Interviewer: The target is immunity protein 50 of a Pseudomonas polymorphic toxin system: MKHWNDLDGTIFFNKLFKQPVEIGKAYIHSLRIENDNNDLGIGFDIPEFPECLPEKWKDKGYNACRIGLTCSEISDLKIINLPIREVFLITIKQENEYFFLAAKSKNASIEFKTRWLSLSGPSVYMNCPGPEDYDWSDEI

The starting nanobody, numbered sequentially, is: QVQLQESGGGLVQAGGSLRLSCAVSGIDVGETLNYWYRQAPGKQRELVAIISQEGGTQYADSAKGRFTISRDNTKNTVYLQMDNLKPEDTAVYYCNAKLFYLSYWGQGTQVTVSS

Designer: Every structure and binding outcome here is predicted, not measured.

Interviewer: What does Phe100Ser/Tyr101Asn do in the binder's CDR3?

Designer: It gives a poorer predicted binder. Phe100 originally rests against target Ser120, Gly121 and Ser123, and Tyr101 against target His29 and Gly43. The variant has no reliable pose, but small polar replacements plausibly cover less of these surfaces.

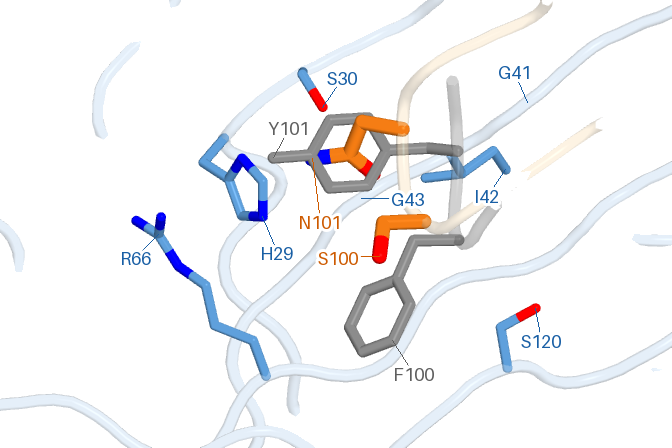
Phe100Ser/Tyr101Asn is overlaid on the earlier pose near target His29, Gly43 and Ser120, with old side chains gray, new ones orange and target residues blue. Dashes in these pictures mark polar contacts in a single prediction; a bond that most other predictions lack is treated as absent in the text.

Interviewer: What about Tyr35Leu/Tyr101Phe?

Designer: Predicted binding is poorer. Tyr35 in CDR1 only grazes target Thr70 and Ser72 beforehand, and position 101 keeps its ring. Both hydroxyls disappear, but without a dependable pose the cause is unclear.

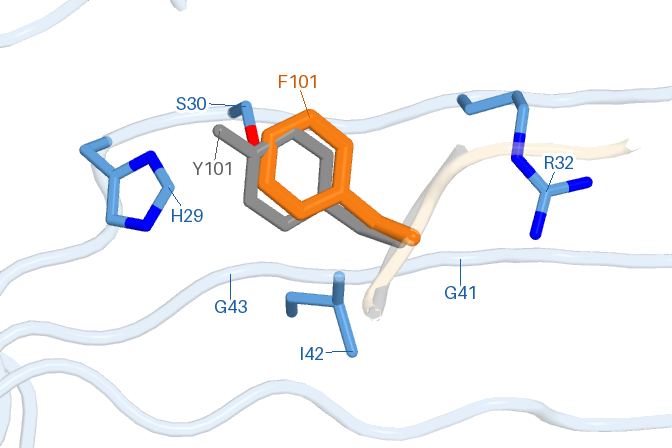
Tyr101Phe is shown near target His29, Arg32 and Gly43.

Interviewer: And Ile50Trp/Lys98Tyr?

Designer: This is a far poorer predicted binder, so the starting design remains the incumbent. Tyrosine cannot replace Lys98's salt bridge to target Asp39, and tryptophan may crowd the spot where CDR2's Ile50 meets target Trp116. No trustworthy pose confirms either idea.

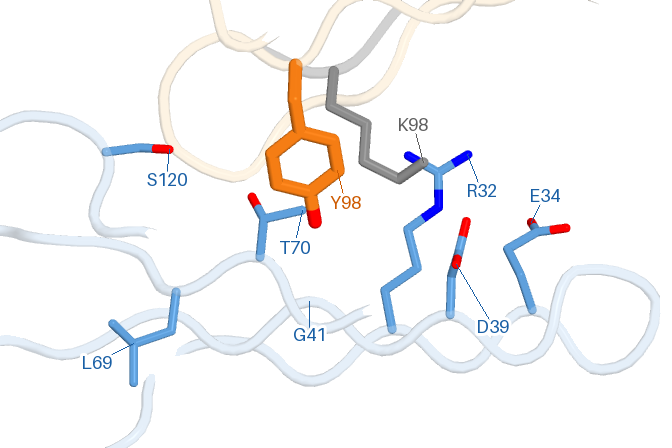
Lys98Tyr is shown near target Asp39 and Thr70.

Interviewer: How does Gly56Lys/Tyr101Glu fare?

Designer: It is a far better predicted binder and becomes the incumbent. Position 56 in CDR2, previously without a steady partner, forms a salt bridge with target Asp8. Glu101 keeps the backbone hydrogen bond to target Arg32 and lies against target Ser30 and Gly41 through Gly43. Framework Trp105 also gains a hydrogen bond to target Glu34. Either substitution could carry the improvement.

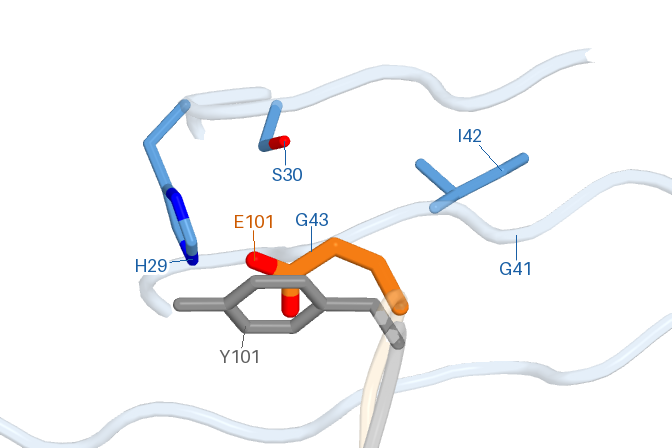
Tyr101Glu is shown beside target Ser30, Gly41, Ile42 and Gly43.

Interviewer: What happens with Gln53Glu/Glu54Lys in CDR2?

Designer: Predicted binding is far poorer. Position 53 trades its hydrogen bond to target Ser120 for contact with target Gly9. Lys54 still touches target Ile11 but loses the bond to its backbone, perhaps because lysine cannot accept hydrogen bonds as glutamate does.

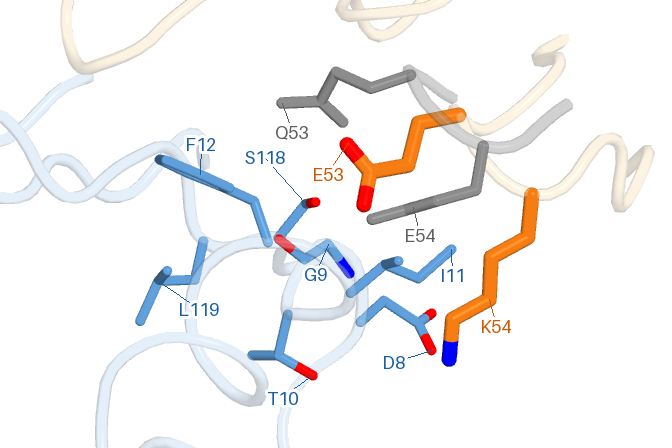
Gln53Glu/Glu54Lys is shown near target Gly9 and Ile11.

Interviewer: And Glu101Asp/Leu102Phe?

Designer: That makes a much poorer predicted binder. Asp101 keeps the charge and hydrogen bonds to target Ser30, but loses contact with target Gly41 and Ile42, suggesting that it is too short. Position 102 just brushes target Arg32 either way.

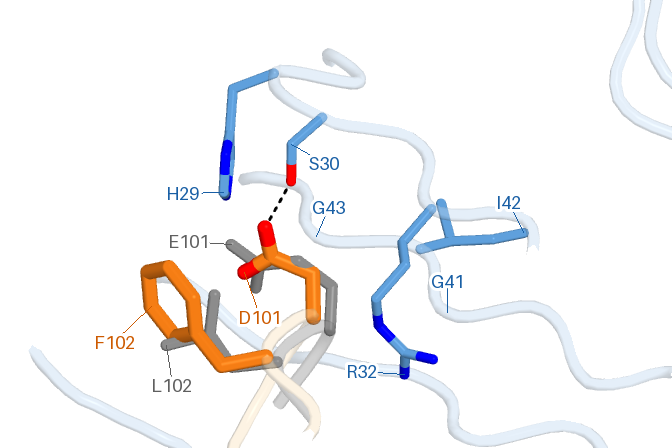
Glu101Asp/Leu102Phe is shown near target Ser30, Arg32 and Ile42.

Interviewer: What comes of Glu54Val/Lys56Arg?

Designer: The variant is a far poorer predicted binder. Arg56 preserves the salt bridge to target Asp8, while Val54 touches target Ile11 without bonding to its backbone. That lost bond is the likelier cause, although neither substitution is isolated.

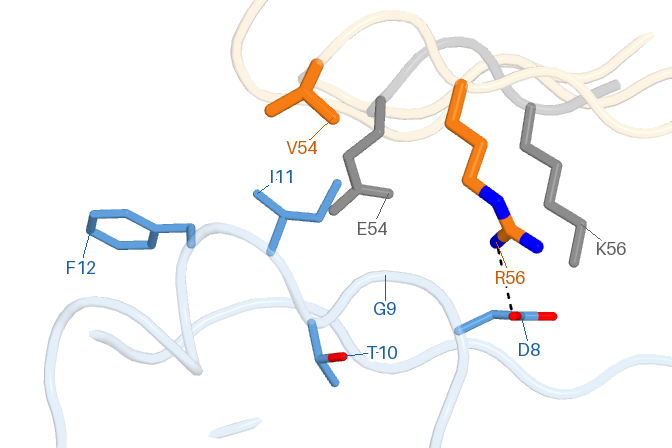
Glu54Val/Lys56Arg is shown near target Asp8 and Ile11.

Interviewer: How about Leu99Ile/Leu102Phe?

Designer: Predicted binding is essentially unchanged, and the incumbent stays. Before and after, these CDR3 positions only skim target Ser120 and Arg32, respectively. Phe102 seems tolerated, which points toward Asp101 as the problem in Glu101Asp/Leu102Phe.

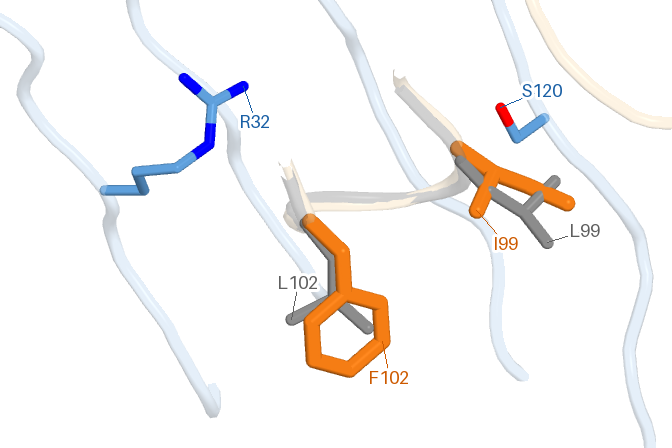
Leu99Ile/Leu102Phe is shown with target Arg32 and Ser120.

Interviewer: What does Ser52Leu do?

Designer: It yields a better predicted binder and is carried forward. Serine has no consistent partner at this CDR2 position, whereas leucine reaches target Asp8, probably filling spare room. Nearby hydrogen bonds also shift: binder Tyr35 gains one to target Thr70, binder Glu54 gains one to the target Gly9 backbone, and framework Tyr37 switches from target Asn37 to Asp39.

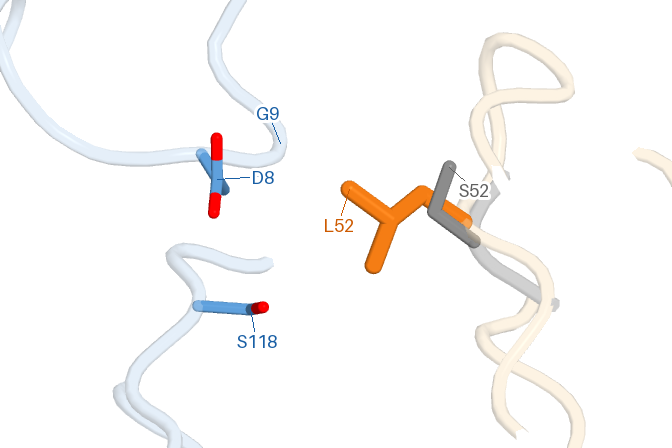
Ser52Leu is shown beside target Asp8, Gly9 and Ser118.

Interviewer: And Glu101His/Leu102Arg?

Designer: Against the new incumbent, it is a far poorer predicted binder. His101 loses glutamate's hydrogen bond to target Ser30 and its fit along target Gly41 through Gly43. Arg102, like leucine, hardly meets target Arg32, though it brings a like charge nearby.

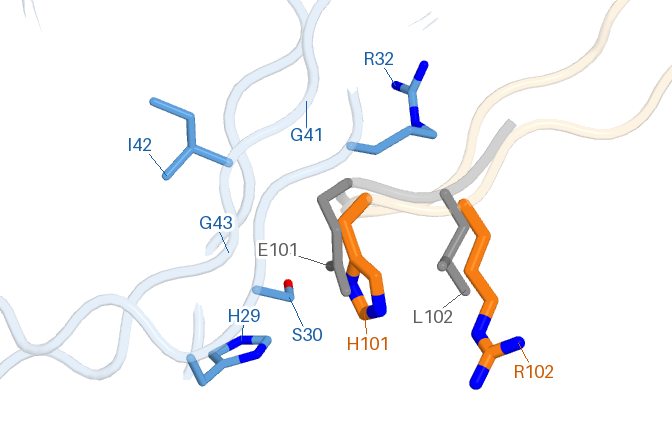
Glu101His/Leu102Arg is shown near target Ser30, Arg32 and Gly43.

Interviewer: What about Glu101Val alone?

Designer: Predicted binding is poorer. Valine retains the backbone bond to target Arg32 and contact with target Ile42, but loses target Ser30, Gly41 and Gly43. This single substitution suggests that glutamate's reach and polar tip both suit the site.

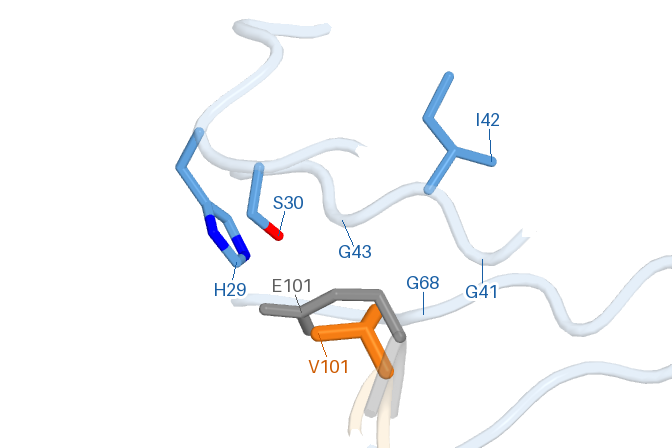
Glu101Val is shown near target Ser30 and Ile42.

Interviewer: How does Glu54Lys/Lys98Arg compare?

Designer: It is a much poorer predicted binder, with no reliable pose. In the incumbent, Glu54 bonds to the target Gly9 backbone and Lys98 pairs with target Asp39. Charge reversal at 54 is a recurring suspect, but the bulkier arginine could also fit badly.

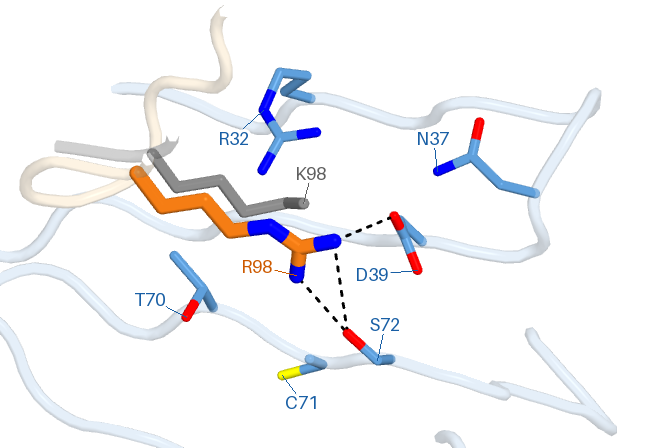
Lys98Arg is shown near target Asp39 and Thr70.

Interviewer: And Glu54Leu/Phe100Tyr?

Designer: The result is a far poorer predicted binder. Leu54 still touches target Ile11 but cannot bond to the target Gly9 backbone. Tyr100 loses phenylalanine's contacts with target Ile67, Gly68 and Pro122, perhaps because the hydroxyl displaces the ring. Either loss could matter.

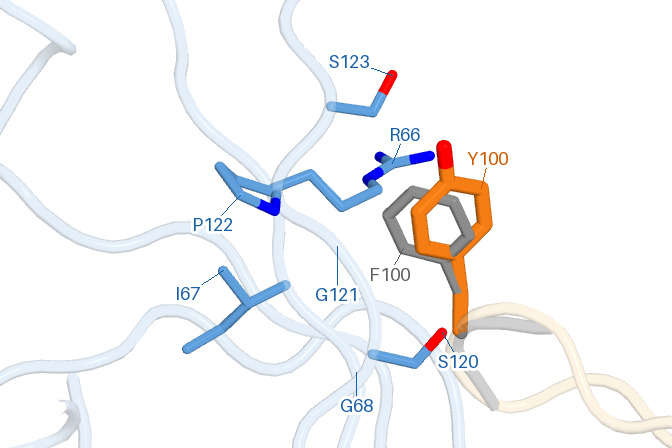
Phe100Tyr is shown near target Ile67, Gly68 and Pro122.

Interviewer: What happens with Leu33Gln/Gln58Lys?

Designer: This far better predicted binder becomes the incumbent. In CDR1, where leucine makes only glancing contact, Gln33 hydrogen bonds to target Thr70 and the target Leu119 backbone. In CDR2, Lys58 stays against target Trp116, turns a hydrogen bond with target Asp8 into a salt bridge, and bonds to target Ser118. Both seem to suit their polar surroundings, and their contributions cannot be separated.

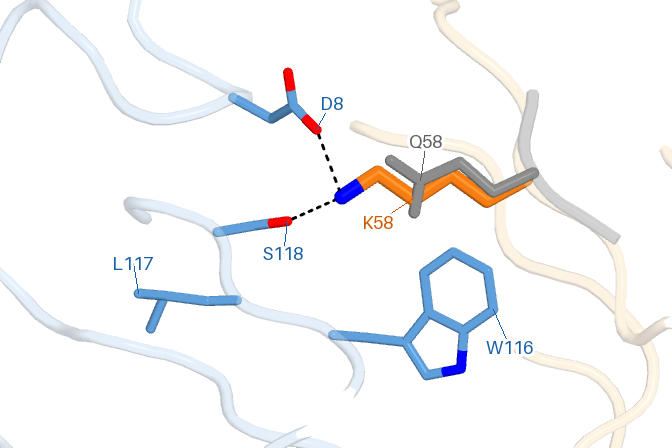
Gln58Lys is shown beside target Asp8, Trp116 and Ser118.

Interviewer: And Tyr35Leu/Tyr59Trp?

Designer: Predicted binding is far poorer. Leu35 loses tyrosine's hydrogen bond to target Thr70 and merely grazes target Ser72. Position 59 in CDR2 scarcely reaches target Trp116 with either ring, so the loss at 35 is the likelier explanation.

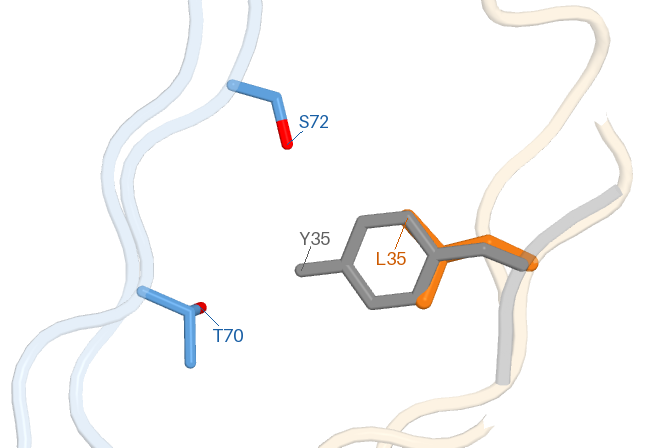
Tyr35Leu is shown near target Thr70 and Ser72.

Interviewer: Which design is best overall?

Designer: The one carrying Leu33Gln/Ser52Leu/Gly56Lys/Gln58Lys/Tyr101Glu, a far better predicted binder than the start, with a confidently modelled interface: QVQLQESGGGLVQAGGSLRLSCAVSGIDVGETQNYWYRQAPGKQRELVAIILQEGKTKYADSAKGRFTISRDNTKNTVYLQMDNLKPEDTAVYYCNAKLFELSYWGQGTQVTVSS

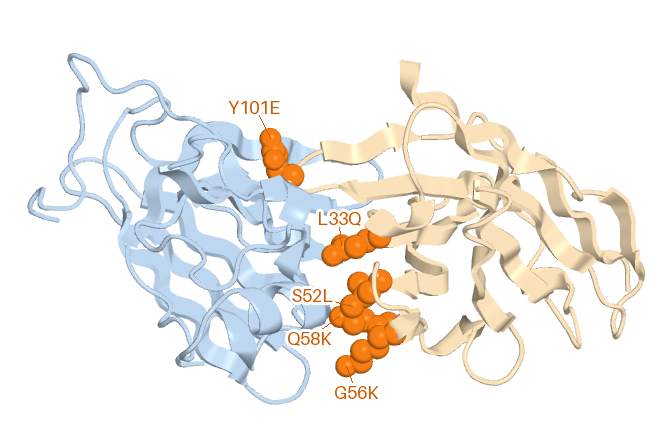
The final complex shows the target in pale blue, the binder in pale orange and the substituted side chains as orange spheres.

Interviewer: What does this target want from a binder?

Designer: The predictions favor lysines at binder positions 56 and 58 around target Asp8, with Leu52 alongside, and Lys98 opposite target Asp39. They favor hydrogen bonding side chains at 33 and 35 for target Thr70, glutamate at 54 for the target backbone from Gly9 to Phe12, and glutamate at 101 for target Ser30 and the neighboring strand. Binder Phe100 supplies a nonpolar ring near target Ile67 and Pro122, while binder Leu47 and Ile50 cover target Trp116.

They disfavor basic or hydrophobic residues at 54, shorter or ring-bearing replacements for Glu101, leucine at 35, and the replacements tried for Lys98 and Phe100. Most of these preferences come from paired substitutions, so they are less certain than the isolated findings for Leu52 over serine and Glu101 over valine.